Mutating a nanobody against AmmeMemoRadiSam system protein A

The target was AmmeMemoRadiSam system protein A from Spirochaetales, possibly a single domain of it: MELNLDNKEKEYYLKISRQAIADELGITFKTDIDPNYNPPHGKDLYGVFVTLTEEGELRGCIGYIRGYESLVNSIRKMAKEAAFHDFRFGPLRKEEFEKIKIEISILSPMQKINSIDEIVIGRDGLMITRQNYSGLLLPQVPVEYNWDLKTYLEHLCMKAGLPTNAYNLPGTIIYRFSAYIFSED

The starting nanobody, numbered sequentially along its chain, was: QVQLQESGGGLVQAGGSLRLSCAAAGRTSGISFMGWFRQAPGKEREFVGTMDLSSGKTYYADSVKGRFIISRDNAKNTVYLQMNSLKPEDTAVYYCAAFDDLLGPSRLYTYWGQGTQVTVSS

Backbone model:
């Protein structure tokens, strides 16, 4: 991925994310958002995930795998989705607002691979499709679990609802992508 | 497709206990979380608790924390809700839910059971 954001743009996206969550909670939260600032990539179409952690633990993670709308709008929406509509954890409560940290992952366009040898652990997120099944794992997942490539591919297949050997089967397509990741301090 | 079947609901006196079961069938390999929601008459469906199937970690609504316990039987693809110290306000239809994909892509799928009635009398 050739995406490169300066600190002003990263801070802007993090601030609009936090403001979107605060607004939904009914919290008066003053961010230092310049109303005249026009982020250079704000109208670009990227996939994006917003990840919330609380005391170092996953609290919500929702995203778009493709650029369905502007990056700014996607970030606002995914911040709210991660906070309130990740039903795995239940909706964020007002008292949690100061305990969460926000991370944004901007996804490169998907690139079809021709061989699993093209995959680099730590660099590459993966998406697999076969027939009507699909699944996706972000690039940090195999690093966090210390997986080798075989294990990464087997879990990718399981995420898609496929047999663990599906990455070897005819008709399977694997895409790689990268993520540009930044978070609150 | 995943099918969820709840069982174990019924009538119980306040202070009593019930254990709900949710059996998952079909293509369950993509399911990362399973859990429970409830809906009281005239109210929106609310989160009760979930379990991360990879780690066993559980998450609970404040209203049930310490009273309800989620557990599982991996051999049978079954998740349980042990409900202790039941109160009349726990009266609701309880729904099992299963969630496809831990990382929450834009096409996150949630599967719902048909629901089982729990009634707590005073």
């Amino acid at each position: 991925m050739e995406l490169n954001l300066d600190n002003k743009e990263k801070e802007y996206y993090l601030k609009i994310s936090r403001q979107a969550i605060a607004d939904e909670l009914g919290i008066t939260f003053k961010t230092d958002i310049d109303p005249n600032y026009n982020p250079p990539h704000g109208k670009d179409l990227y996939g994006v995930f917003v990840t919330l952690t609380e005391e170092g633990e996953l609290r919500g993670c929702i995203g778009y795998i493709r650029g369905y709308e502007s990056l700014v709008n996607s970030i606002r929406k995914m911040a709210k989705e991660a906070a309130f509509h990740d039903f795995r954890f239940g909706p964020l409560r007002k008292e949690e607002f100061e305990k969460i940290k926000i991370e944004i992952s901007i996804l490169s366009p998907m690139q079809k691979i021709n061989s699993i040898d093209e995959i680099v652990i730590g660099r590459d997120g993966l998406m697999i499709t076969r027939q009507n099944y699909s699944g996706l794992l972000l690039p940090q997942v195999p690093v966090e679990y210390n997986w080798d490539l075989k294990t990464y591919l087997e879990h990718l297949c399981m995420k898609a609802g496929l047999p663990t050997n599906a990455y070897n089967l005819p008709g399977t397509i694997i895409y790689r992508f990268s993520a540009y990741i930044f978070s609150e301090d | 497709q995943v099918q969820l079947q709840e069982s174990g609901g019924g009538l119980v006196q306040a202070g009593g206990s019930l254990r709900l079961s949710c059996a998952a069938a079909g293509r369950t390999s993509g399911i990362s979380f399973m859990g429970w929601f409830r809906q009281a008459p005239g109210k929106e469906r609310e989160f009760v608790g979930t379990m991360d199937l990879s780690s066993g970690k559980t998450y609970y609504a404040d209203s049930v924390k310490g009273r309800f316990i989620i557990s599982r039987d991996n051999a049978k693809n079954t998740v349980y809700l042990q409900m202790n110290s039941l109160k009349p306000e726990d009266t609701a239809v309880y729904y099992c839910a299963a969630f496809d994909d831990l990382l929450g892509p834009s096409r996150l799928y949630t599967y719902w059971g048909q629901g089982t009635q729990v009634t707590v009398s005073s």

All structures and effects described here are model predictions, and none was tested in the laboratory.

The first mutant combined D52N in CDR2 with D100S in CDR3. The starting binder could not be placed reliably on the target, so neither aspartate had known partners. Predicted affinity improved, and this mutant became the baseline. N52 made no lasting contact and S100 only grazed target K159, leaving the gain unexplained.

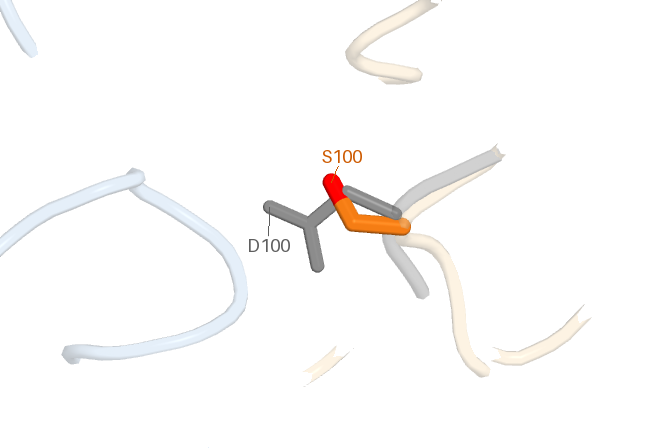
D100S, with no target residue near enough to draw; close-ups show old side chains in gray, new ones in orange and target residues in blue. In every panel, a dashed line is a polar contact in that particular model; some don't hold up in repeat predictions, and the text doesn't count them.

The second mutant carried T50I and L102I. Binder T50 lay against target R88 and hydrogen-bonded to its backbone, while L102 brushed target K159. The variant showed a large loss in computed affinity and had no dependable pose. Isoleucine cannot supply threonine's side-chain hydrogen bond, although the altered branching at 102 may also have mattered.

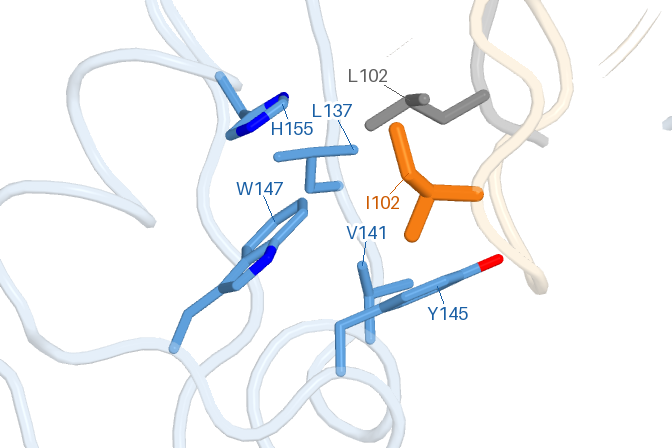
L102I beside target L137, V141, Y145, W147 and H155.

Next came Y59L and Y109R. Binder Y59 rested on target F89, whereas Y109 had no consistent partner. With these mutations, predicted binding weakened and the pose became uncertain. Leucine may have been a poor substitute for an aromatic ring against phenylalanine.

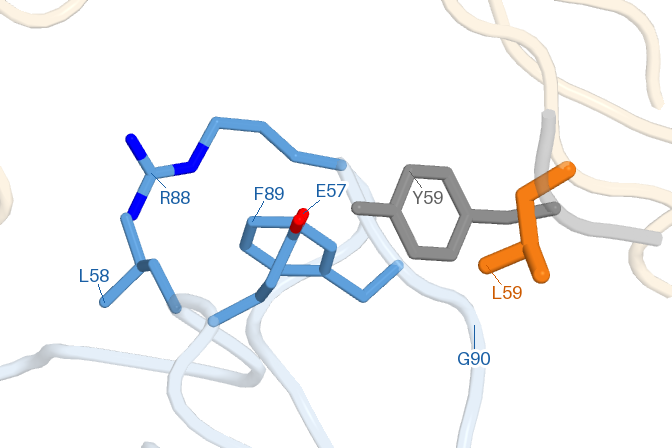
Y59L beside target E57, L58, R88, F89 and G90.

The fourth mutant combined T50S, G104S and R107S. T50 held target R88, while binder G104 and R107 lightly touched target I62 and S134, respectively. Modelled affinity declined from the baseline, and no reliable pose emerged. Serine kept the hydroxyl at 50, so threonine's methyl group may have mattered too, unless the CDR3 mutations were responsible.

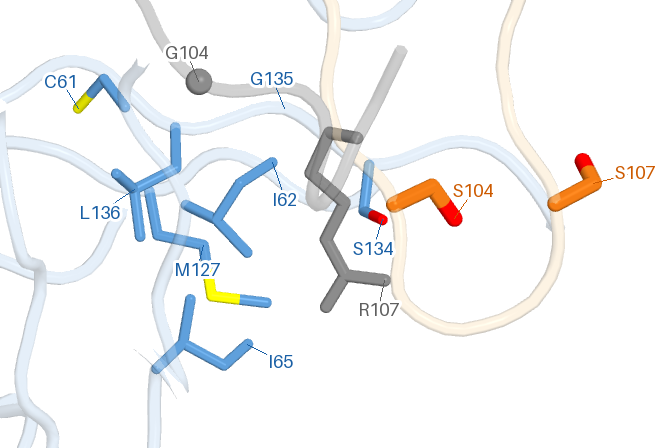
G104S and R107S near target C61, I62, S134 and L136.

S100T and Y109T replaced a serine that grazed target K159 and a tyrosine without a steady contact. This mutant was expected to bind about as readily as before and was not kept. Neither threonine engaged the target, suggesting that these positions contributed little in this pose.

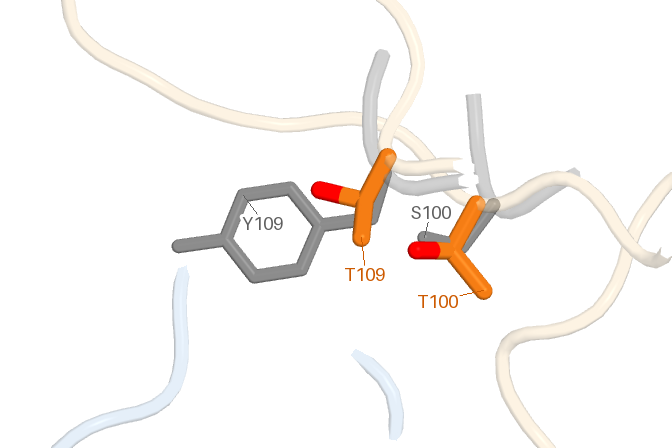
Y109T and S100T, with no target residue near enough to draw.

The sixth mutant paired Y59L with Y109E, again replacing the ring on target F89 and the unengaged CDR3 tyrosine. Predicted affinity was reduced, and the binder's placement became unclear. Opposite charges at 109 had now given the same result, while threonine had been tolerated, making the shared Y59L the likelier cause.

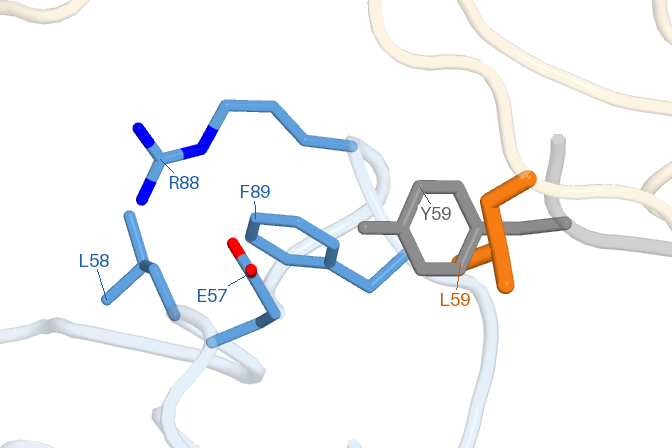
Y59L among target E57, L58, R88 and F89.

Y59Q was then combined with G104E and P105V. Besides Y59 on target F89, this affected binder P105, which lay against target I62, and G104, which just reached it. The variant suffered a large predicted loss in affinity, with no trustworthy pose. Losing the ring and crowding the CDR3 loop were both plausible causes.

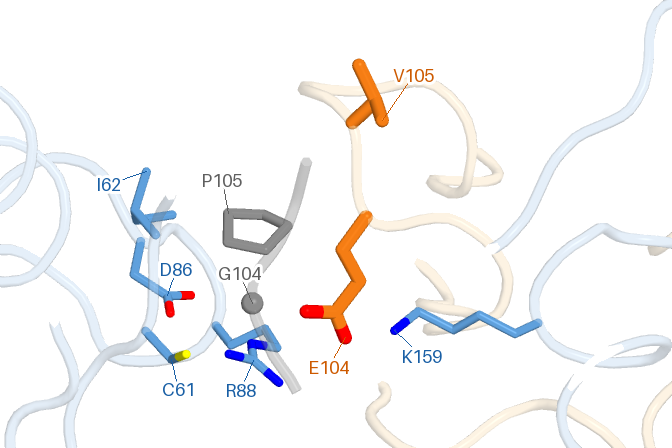
P105V and G104E near target C61, I62, D86, R88 and K159.

The eighth mutant carried T50S, Y59V and R107F, at positions that met target R88, F89 and, faintly, S134. With these mutations, modelled binding weakened sharply and the pose was unresolved. Trimming both CDR2 side chains may have removed support for the target's R88–F89 loop, although R107F could have contributed.

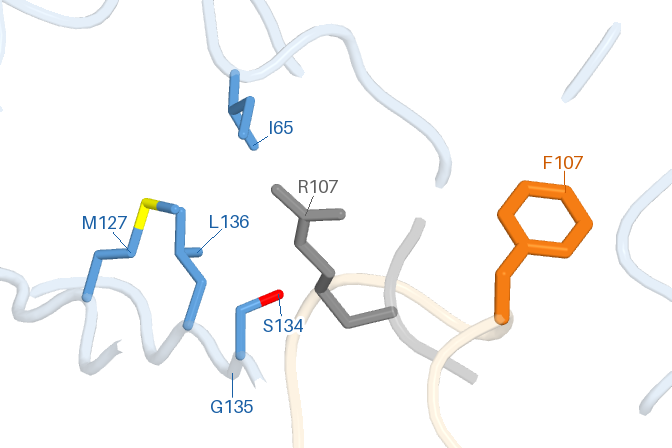
R107F near target I65, M127, S134, G135 and L136.

P105G and L108P altered CDR3 residues that rested on target I62 and R88, respectively. Computed affinity rose above the baseline, and both mutations were carried forward. P108 still met target R88, while G105 skimmed target F49, C61, L136 and K159. Binder S106 gained a backbone-to-backbone hydrogen bond with target G63, and binder R107 settled against target I62 and formed a salt bridge with E81. Binder D62 lost its salt bridge to target R93. Glycine frees a backbone and proline restricts it, so together they probably reshaped the loop to fit better.

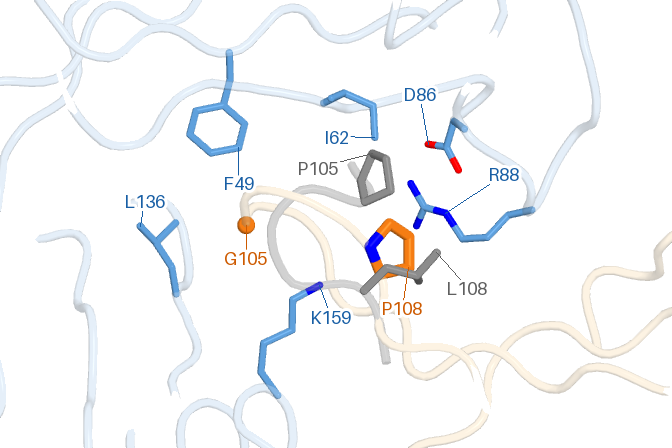
P105G and L108P near target F49, I62, R88, L136 and K159.

The tenth mutant introduced S106N and P108V. Binder S106 lay on target F49 and bonded to the G63 backbone, while P108 leaned on target R88. The binder was predicted to bind less readily. Both new residues only brushed target I62, with N106 also grazing G63. Binder F47 left target P91, and binder R107 lost a hydrogen bond to the target's H85 backbone. The loop seemed to depend on a small residue at 106, proline at 108, or both.

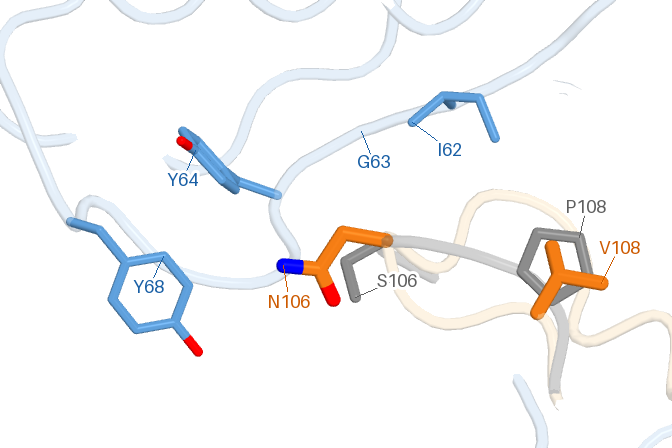
S106N and P108V near target I62, G63, Y64 and Y68.

S100D and Y109R came next, replacing the light touch on target K159 and the still unengaged tyrosine. Predicted affinity was essentially unchanged, so the baseline stood. R109 hydrogen-bonded to the backbone of target A160, but D100 found no stable partner. An extra hydrogen bond may bring little when it merely replaces one to water.

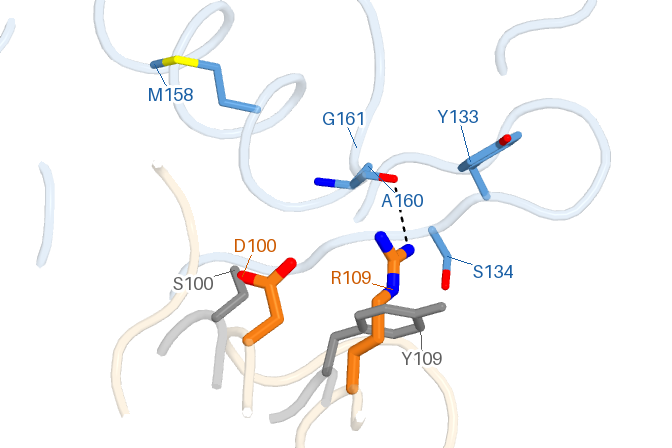
Y109R and S100D near target Y133, M158, A160 and G161.

The twelfth mutant combined G104Y and P108K. Binder G104 skirted target L136, L138 and V141, and P108 contacted target R88. The variant showed a loss in modelled affinity, and its pose shifted. Y104 lay on target F49 and binder R107 moved from target I62 to F87, but K108 made no lasting contact. The backbone bond from binder S106 to target G63 disappeared, as did the salt bridge from binder D101 to target R88. Added bulk or the missing proline probably displaced the loop.

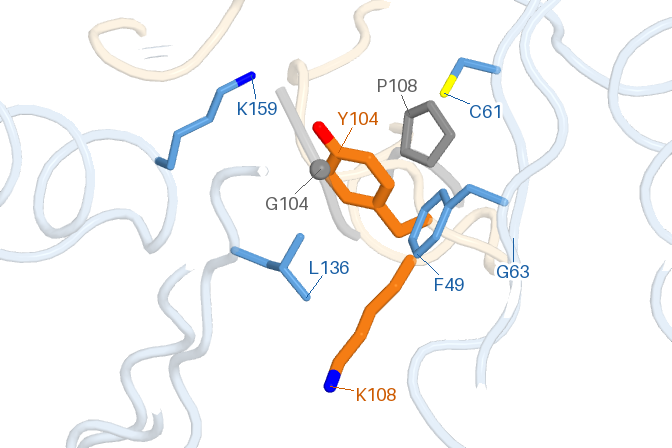
G104Y and P108K near target F49, C61, G63, L136 and K159.

Another mutant joined F33R, K57F and S100D. Binder F33, in CDR1, rested on target R88 and F89, while K57 and S100 only grazed target E57 and K159, respectively. With these mutations, predicted binding improved greatly, giving a new baseline in a shifted pose. R33 retained both partners, and F57 lay against target E55 and E57. D100 formed salt bridges with target R88 and K159, plus a backbone hydrogen bond to R88. Binder N52 and S55 hydrogen-bonded to target E57, and Y59 to the target's L58 backbone. In exchange, binder F47 left target P91, and target R88 lost its packing with binder T50 and its salt bridge with D101. Since S100D had earlier found no partner, the other mutations probably helped position it between the two positive charges.

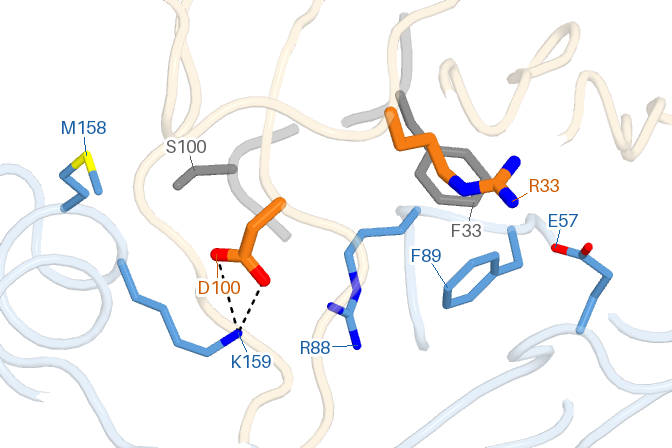
F33R and S100D among target E57, R88, F89, M158 and K159.

S29R and R33V both altered CDR1, where S29 brushed target H155 and M158, and R33 lay across target R88 and F89. Computed affinity fell far below the baseline, and the pose moved. R29 only grazed target Y145, and V33 kept target R88 but lost F89. Binder D100 lost its bonds to target R88, and F57 left target E55, although some older contacts returned, including binder D101's salt bridge to R88. Valine may have been too short to sustain the arrangement, but S29R was not tested separately.

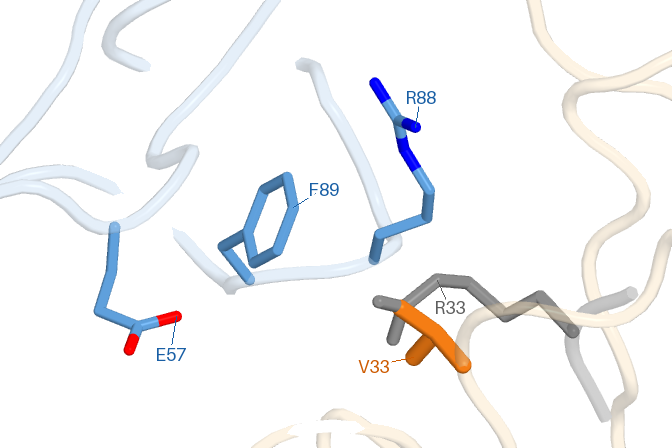
R33V beside target E57, R88 and F89.

The fifteenth mutant carried G30S, F57K and Y109R. Binder G30 lightly touched target H155 and M158, F57 covered target E55 and E57, and Y109 now rested on target Y133 and G161. It was expected to bind less readily. S30 had no steady partner, K57 formed a salt bridge with target E55, and R109 kept the tyrosine's contacts while bonding to the target's A160 backbone. However, the hydrogen bonds from binder N52 and Y59 vanished, and D101 replaced D100 in the salt bridge to target R88. The phenylalanine may have seated CDR2 better than a complementary charge could, though no mutation was isolated.

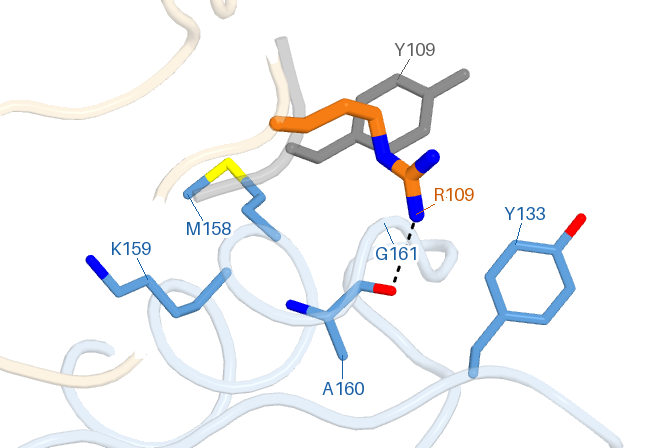
Y109R beside target Y133, M158, K159, A160 and G161.

The best design was therefore the thirteenth mutant, predicted to bind far better than the start, with a confidently modelled interface. It retained F33R, D52N, K57F, P105G and L108P, with position 100 back at aspartate: QVQLQESGGGLVQAGGSLRLSCAAAGRTSGISRMGWFRQAPGKEREFVGTMNLSSGFTYYADSVKGRFIISRDNAKNTVYLQMNSLKPEDTAVYYCAAFDDLLGGSRPYTYWGQGTQVTVSS

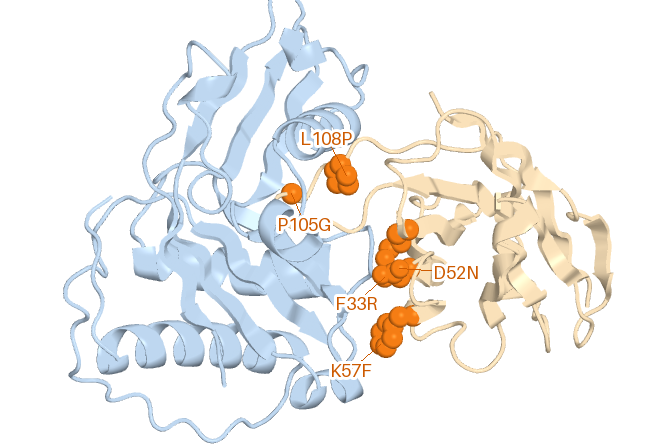
The final complex, with the target in pale blue, the binder in pale orange and side chains differing from the start as orange spheres.

Overall, the predictions favored a binder that surrounds the target's F87–R88–F89 loop, using aromatic residues at 37, 47, 59 and 99, threonine at 50 and a long arginine at 33. They favored aspartate at binder 100 when it could reach target R88 and K159, and hydrogen-bonding side chains at 52 and 55, beside phenylalanine at 57, facing target E57. Binder L102 and L103 supplied hydrophobic packing, the former against target L137, Y145 and W147, the latter against L58, C61, L138 and V141. The preferred CDR3 had glycine at 104 and 105, serine at 106 and proline at 108.

The predictions argued against replacing binder T50 or Y59, shortening R33, enlarging G104, removing P108 or trading F57 for a charge, although each of these was tried only alongside other mutations. New contacts were generally not favored when they came at the cost of the existing hydrogen bonds.